Designing a minibinder against ArgC from Acrasis kona

An aspartate sits on a strand of the target, ArgC from Acrasis kona, with an isoleucine beside it, a leucine just beyond and more acidic residues nearby. A 94-residue helical minibinder faces this surface, mainly through helices 1 and 3. All structures and binding effects here are model predictions, so experiments might show something different.

Target sequence: MLKLITVALLLLHSHLITADYIDLLLEKELLYNTQGESMENSISYRLTNESIYLTSYDISNVNPSINIVSASLYITSQDIEEMKREGATEEESLTAQDSTISILLSAPFERSMSLTKISSGLSFISQHVIRKGETIAVDITDSIIYLQRSNSQDISLGFRIVGTTMTSFASRDYDARSSYIQIKCLNV

Starting binder: STQLRISQLFRIARQIGYDDYGFDLRPYQELLREDGSEAVQKAIARFLRAVVNNPRITAEKKRKFLSSNKEIIEELRKSKNPEVRELIEKIERQ

The predicted pose of the binder on its target:
């Protein structure tokens, strides 16, 4: 009871904070494997070197007049307990703790697209190490500004494993642990 | 500051799952009446889904949460955005 009142008071105080942040929620996601099979509407997505994880975010409300200071993609890898709760085998759960992932800018994607078309629409942004259970922030400022100025409706981002490890991502449907974009800006 | 308030709902959703949480969305019902945009409707519906789908919240607390926010749920059920209506339908099916 008192903790609920405390959370409500924190929410009221956040309306008084002068820093302006826009959160873009994960709107669409798709996992492709190297055989061209695709998966959507899963409770989680397990990324290996044999798959590509695609995400999409609605940027249409970030109008050109907004002065963007920075933008970060926040990515959370599920920990071992989360993976087991969602049906991971013991073997899957015992893979290396650290994974190297490539973050890619993606052309808009649809489940009906071929793997070849999906792959041709990917451009490298950066590479990062993520530990199971960790949340990392990836700087995507240039990509966001580019798409804002191009009057784009969506930003799409792809994730690939570098090496032979595995990492797992929570679905957009099951809590706020899915990936999201946070934009720091002036005078929202 | 509609975008700021939407971002704050998402931040709340990231913190839901501790036993003593409960949320009153009446201030957001007022926002929805002042700004009936599809973006606001969708954000509130996704927040409701985040609570209902959160495995850290007991079934009893989920039912209490839905009951306490019955009016905003009924308002969103009438949304002209079919995505919002679908979200509300799924929430009610559990």
């Amino acid at each position: 009871m008192l903790k609920l009142i405390t959370v409500a008071l924190l929410l009221l105080h956040s309306h008084l904070i002068t820093a302006d942040y826009i959160d873009l929620l994960l709107e669409k996601e798709l996992l492709y494997n190297t055989q061209g099979e695709s998966m959507e509407n899963s409770i989680s997505y397990r990324l290996t070197n044999e798959s590509i994880y695609l995400t999409s975010y609605d940027i249409s409300n970030v109008n050109p007049s907004i002065n963007i200071v920075s933008a970060s993609l926040y990515i959370t890898s599920q920990d071992i307990e989360e993976m087991k709760r969602e049906g991971a085998t013991e073997e899957e759960s015992l893979t290396a703790q650290d994974s190297t992932i490539s973050i890619l800018l993606s052309a808009p994607f649809e489940r009906s697209m071929s793997l070849t078309k999906i792959s041709s629409g990917l451009s490298f942004i950066s590479q990062h190490v993520i530990r199971k259970g960790e949340t990392i922030a990836v700087d995507i400022t240039d990509s966001i500004i580019y798409l804002q100025r191009s009057n784009s409706q969506d930003i799409s981002l792809g994730f690939r494993i570098v090496g032979t490890t595995m990492t797992s991502f929570a679905s957009r449907d099951y809590d706020a642990r899915s990936s999201y974009i946070q934009i720091k800006c002036l005078n929202v | 500051s509609t975008q700021l308030r939407i971002s704050q709902l998402f931040r709340i959703a990231r913190q839901i799952g501790y036993d003593d949480y409960g949320f009153d969305l009446r201030p957001y019902q007022e926002l929805l009446r002042e700004d009936g945009s599809e973006a606001v409707q969708k954000a509130i519906a996704r927040f409701l889904r985040a609570v209902v789908n959160n495995p850290r919240i007991t079934a009893e607390k989920k039912r209490k949460f839905l009951s306490s926010n019955k009016e905003i749920i009924e308002e969103l059920r009438k949304s002209k955005n079919p995505e919002v209506r679908e979200l509300i339908e799924k929430i009610e099916r559990q």

That aspartate is the target's D23. Each variant makes its swaps in the baseline, the best binder so far.

1. Problem: If you try Q8H/F23Y/E92L, what would you expect for binding? Solution: A predicted improvement, and this becomes the baseline. On binder helix 1, Q8 grazes target L11, whereas H8 has no lasting partner. Binder positions 23, in a loop, and 92, on helix 5, make no steady target contact before or after, so the contacts do not explain the gain.

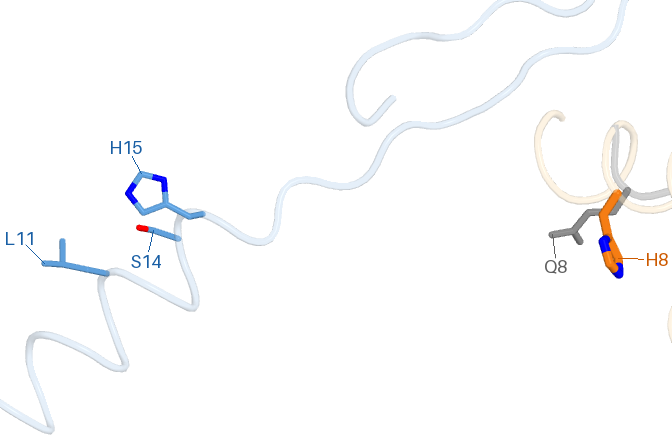
Q8H near target L11, S14 and H15, with the old side chain gray, the new one orange and target residues blue. Each close-up shows one of several predicted models, with close polar atoms joined by dashes; only those that persist from model to model count as bonds in the text.

2. Problem: Does S7F/A50Y strengthen binding? Solution: No, predicted binding is far weaker, and the binder cannot be placed with confidence. In the baseline, S7 hydrogen bonds to the backbone of target Y21 and D23, while A50 on helix 3 brushes target D175 and A176. Phenylalanine lacks serine's hydroxyl, and either new ring may crowd the interface.

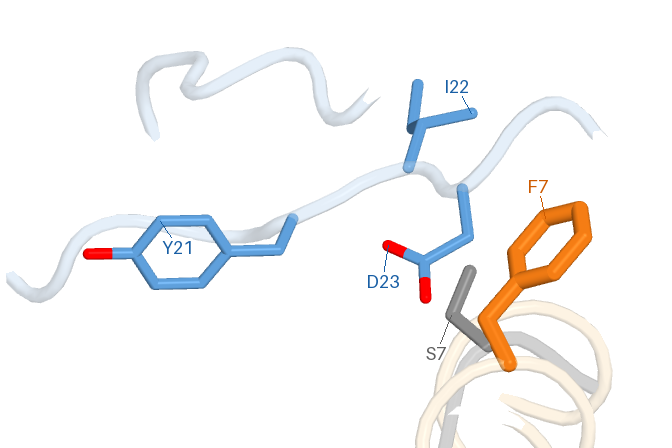
S7F laid onto the earlier design's pose, with target Y21, I22 and D23.

3. Problem: How does R46E/R49S/A50I alter recognition of the target? Solution: Modelled recognition worsens sharply, leaving no reliable pose. On binder helix 3, R46 had salt bridges to target E27 and D175, and R49 to target D173 and D175. Reversing one charge and removing the other probably suits this acidic patch poorly, though the added bulk at position 50 may also matter.

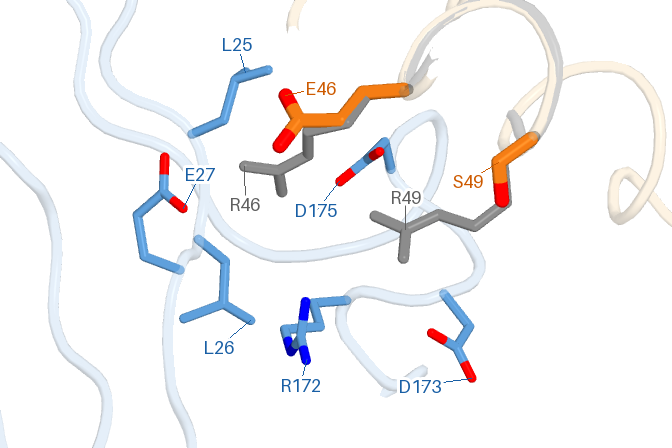
R46E/R49S laid onto the earlier design's pose, with target L25, L26, E27, R172, D173 and D175.

4. Problem: What would you anticipate from Y23F/L92E? Solution: A decline in predicted binding. These swaps restore two starting residues while keeping H8, and neither position holds a target contact in either form. At least one of the binder's Y23 and L92 therefore seems useful, for reasons the contacts do not reveal, and both stay.

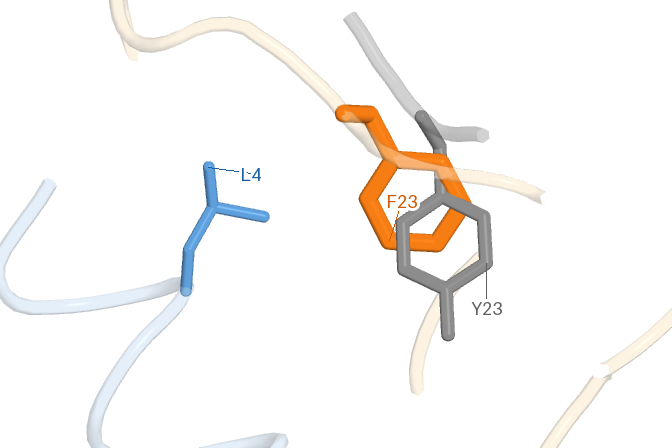
Y23F, with the old binder laid onto the new pose and target L4 drawn.

5. Problem: Does R11W/R14L make the binder hold more tightly? Solution: No, computed binding is much weaker, with no dependable placement. Both helix 1 arginines had formed salt bridges with target D23, and R14 also lay against target A176 and Y180. Tryptophan and leucine offer hydrophobic surface but no positive charge, which plausibly leaves the aspartate without its partners.

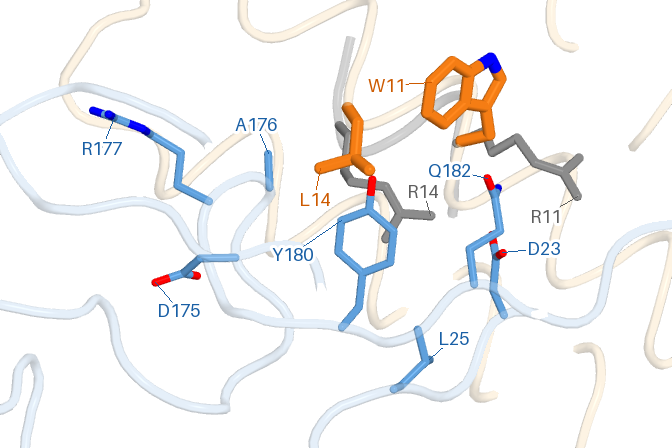
R11W/R14L with target D23, L25, D175, A176, R177, Y180 and Q182.

6. Problem: What does L4N/R14F/P55D do to recognition? Solution: It is predicted to worsen greatly, and the pose becomes uncertain. In the baseline, binder L4 rests against target D20 and V188, R14 pairs with target D23, and the loop residue P55 touches target R85. Asparagine is less hydrophobic than leucine, and phenylalanine cannot form a salt bridge, but the three swaps cannot be judged separately.

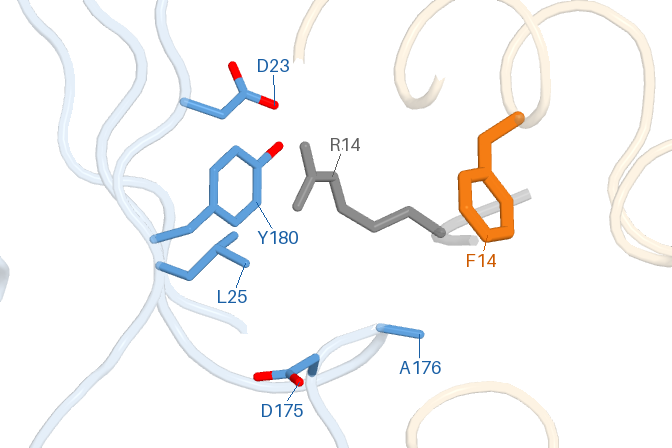
R14F laid onto the earlier design's pose, with target D23, L25, D175, A176 and Y180.

7. Problem: Suppose you try L4A/R14S/K42R: what happens to binding? Solution: A steep predicted decline, with no trustworthy pose. K42R keeps the positive charge that pairs with target E27. The likelier culprits are on helix 1, where alanine offers less surface to target D20 and V188, and serine has neither the reach nor the charge that R14 brings to target D23.

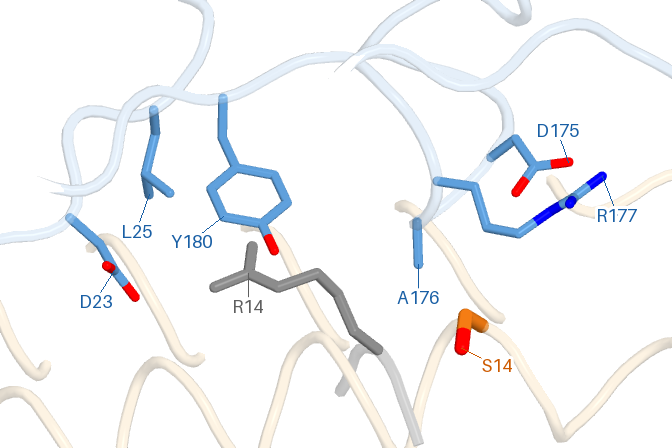
R14S with target D23, L25, D175, A176, R177 and Y180.

8. Problem: Does Q3L/F10N strengthen binding? Solution: Yes, predicted binding strengthens, and both helix 1 swaps enter the baseline. L3 lies against target I22 as glutamine did, now matching one hydrophobic side chain with another. N10 keeps phenylalanine's contact with target L25 and adds a hydrogen bond to the backbone of target D23. Nearby, binder S7 gains packing with target I22, and binder R11 with target D23. Binder R56 loses both a salt bridge to target D79 and its closeness to the like-charged target R177. The new hydrogen bond is an appealing explanation, but neither swap is tested alone.

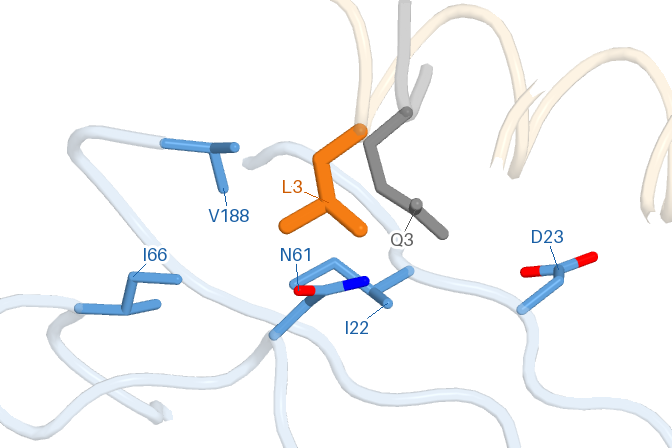
Q3L with target I22, D23, N61, I66 and V188.

9. Problem: How does L4M/N10Y/R14F change the way the binder recognises ArgC? Solution: Computed recognition is far poorer, and no convincing pose emerges. The swaps remove the amide of N10 and the charge of R14, both of which engage target D23, and alter the side chain facing target D20 and V188. Two aromatic rings are probably poor substitutes for those polar partners.

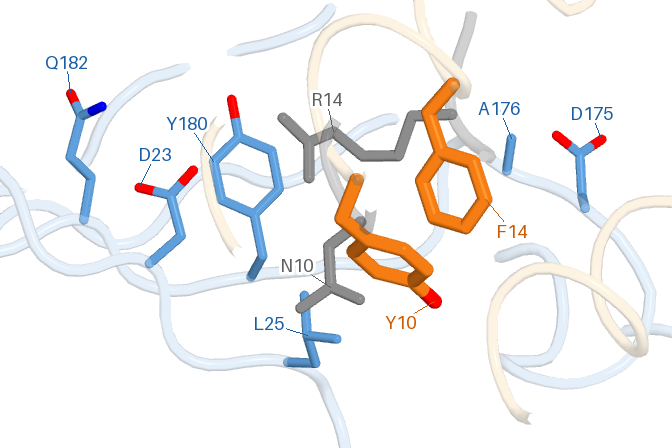
N10Y/R14F with target D23, L25, D175, A176, Y180 and Q182.

10. Problem: What outcome would you expect from S7R/K42R? Solution: A large drop in modelled binding, with the binder's position left in doubt. Binder S7 had fitted against target I22 and bonded to the backbone of target D23, while K42 paired with target E27. As in variant 2, a large residue at position 7 may not fit so close to the strand. K42R appears only alongside other swaps, so its own effect is unknown.

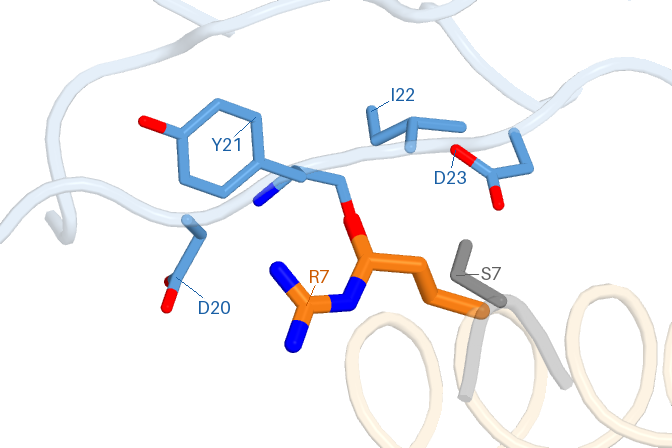
S7R with target D20, Y21, I22 and D23.

11. Problem: Is binding stronger with L3S/L4A? Solution: No, it is predicted to be much weaker, without a reliable pose. The binder's two leucines had covered target I22, D20 and V188. Shortening both probably strips packing from the start of helix 1, which suggests that the charged contacts alone are not enough.

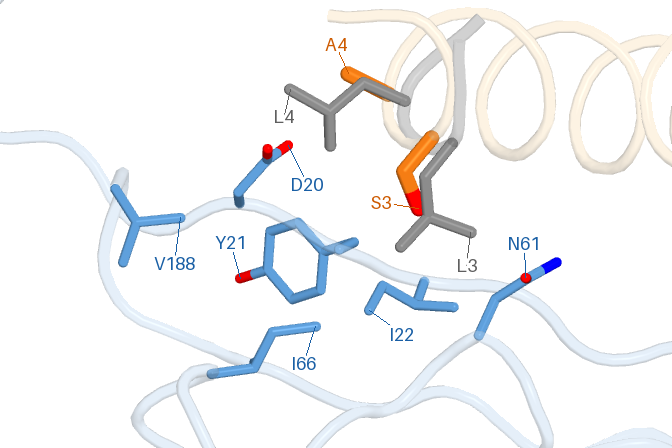
L3S/L4A with target D20, Y21, I22, N61, I66 and V188.

12. Problem: How does S1M/L3Y affect recognition? Solution: Predicted recognition worsens, so the baseline stands. At the binder's tip, M1 loses serine's glancing contact with target V188. Y3 keeps target I22 and also reaches target N61 and I66, while binder S7, N10 and R14 gain contacts too. These gains do not explain the decline, and they show that touching more of the target need not help.

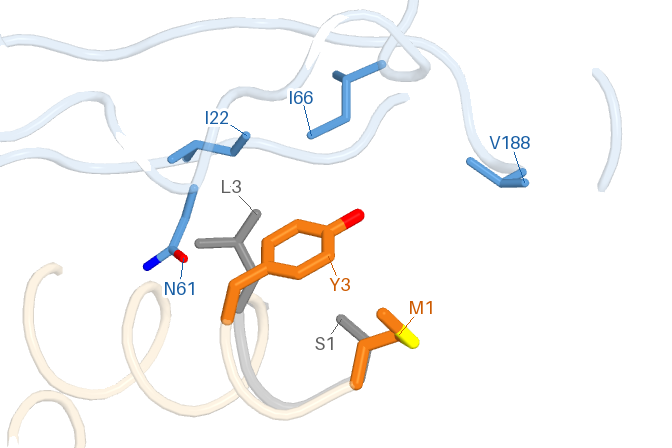
S1M/L3Y with target I22, N61, I66 and V188.

13. Problem: If you introduce R46H/N53D, what do you anticipate? Solution: A severe decline in computed binding, with no secure placement. Besides its salt bridges, binder R46 had lain on target L25 and bonded to the backbone of target L26. Binder N53 had bonded to the backbone of target D173 and touched target Y174. Histidine is shorter than arginine and mostly neutral, and aspartate brings negative charge to an acidic loop, so both may hurt.

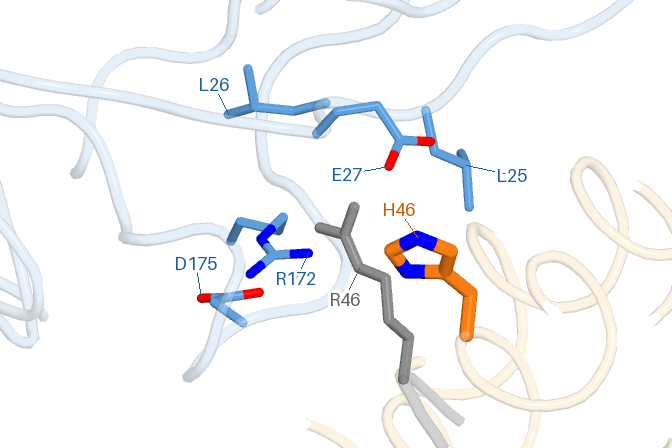
R46H with target L25, L26, E27, R172 and D175.

14. Problem: Does H8K/A13T strengthen binding? Solution: Yes, modelled binding improves, and this becomes the baseline. On helix 1, A13 only skims target A176, whereas the larger T13 settles against target D175. Binder R14 also gains packing with target L25 and a hydrogen bond to target Y180. K8, like H8, has no steady partner, though its charge may suit the acidic surface from a distance. Either swap could contribute.

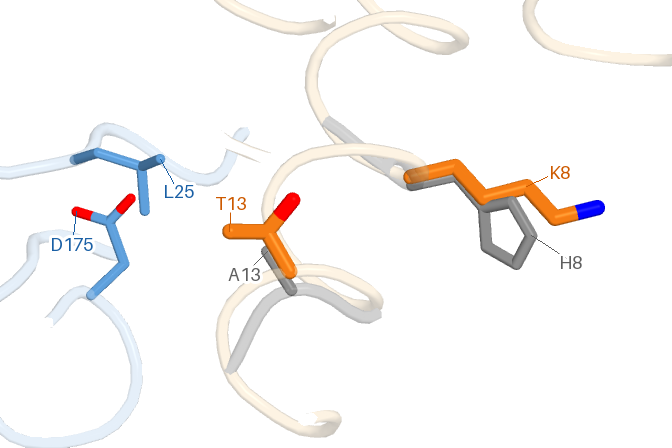
H8K/A13T with target L25 and D175.

15. Problem: How does L4M/R46I alter recognition? Solution: It worsens greatly in the prediction, and the pose shifts. Binder M4 keeps target D20 but loses target V188. I46 merely grazes target R172, giving up arginine's contacts with target L25, L26, E27 and D175. Binder R11 also loses its salt bridge to target D23, and new contacts along helix 1 do not compensate. Losing R46 is a likely cause, consistent with variants 3 and 13, though it is never swapped alone.

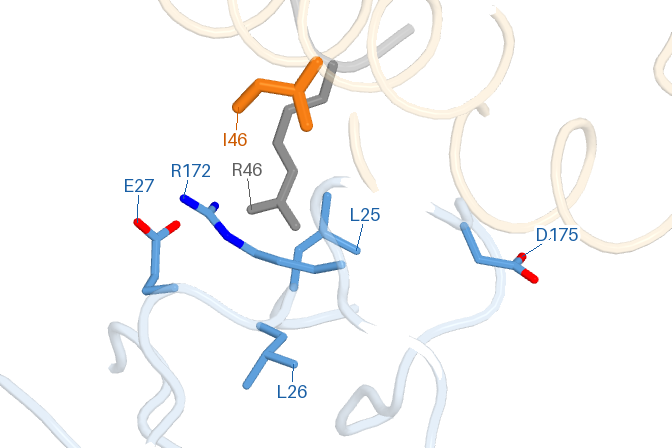
R46I with target L25, L26, E27, R172 and D175.

The best design is variant 14, which carries Q3L/Q8K/F10N/A13T/F23Y/E92L relative to the start. It is predicted to bind far better than the starting binder, with a confidently modelled interface.

Final binder: STLLRISKLNRITRQIGYDDYGYDLRPYQELLREDGSEAVQKAIARFLRAVVNNPRITAEKKRKFLSSNKEIIEELRKSKNPEVRELIEKILRQ

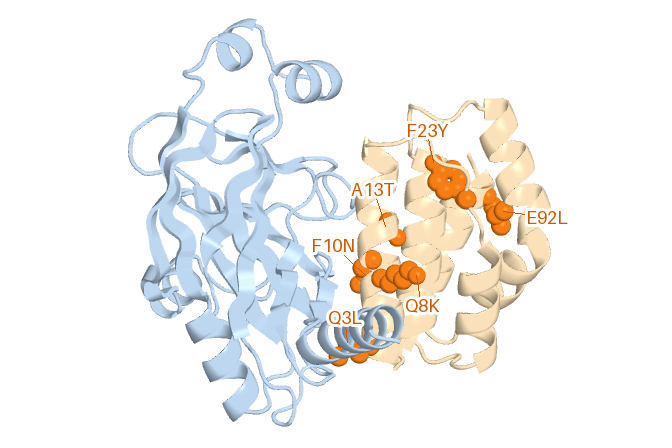
The final complex, with the target pale blue, the binder pale orange and side chains that differ from the start as orange spheres.

So what does this target want? The predictions favor long, positive side chains facing its acids: binder R11 and R14 at target D23, K42 and R46 at target E27, and R49 at target D173 and D175. Along helix 1, they favor leucines at positions 3 and 4 against target I22 and V188, and compact hydrogen bonders, S7 and N10, at the backbone of target D23. Binder T13 adds packing against target D175, while K8, Y23 and L92 accompany predicted gains without steady contacts of their own.

The predictions disfavor designs that replace the binder's R14 or R46, put bulk at position 7, shorten both leucines or turn acidic side chains toward the target from helix 3. Because every variant combines swaps, these preferences are firmer as a pattern than for any single residue.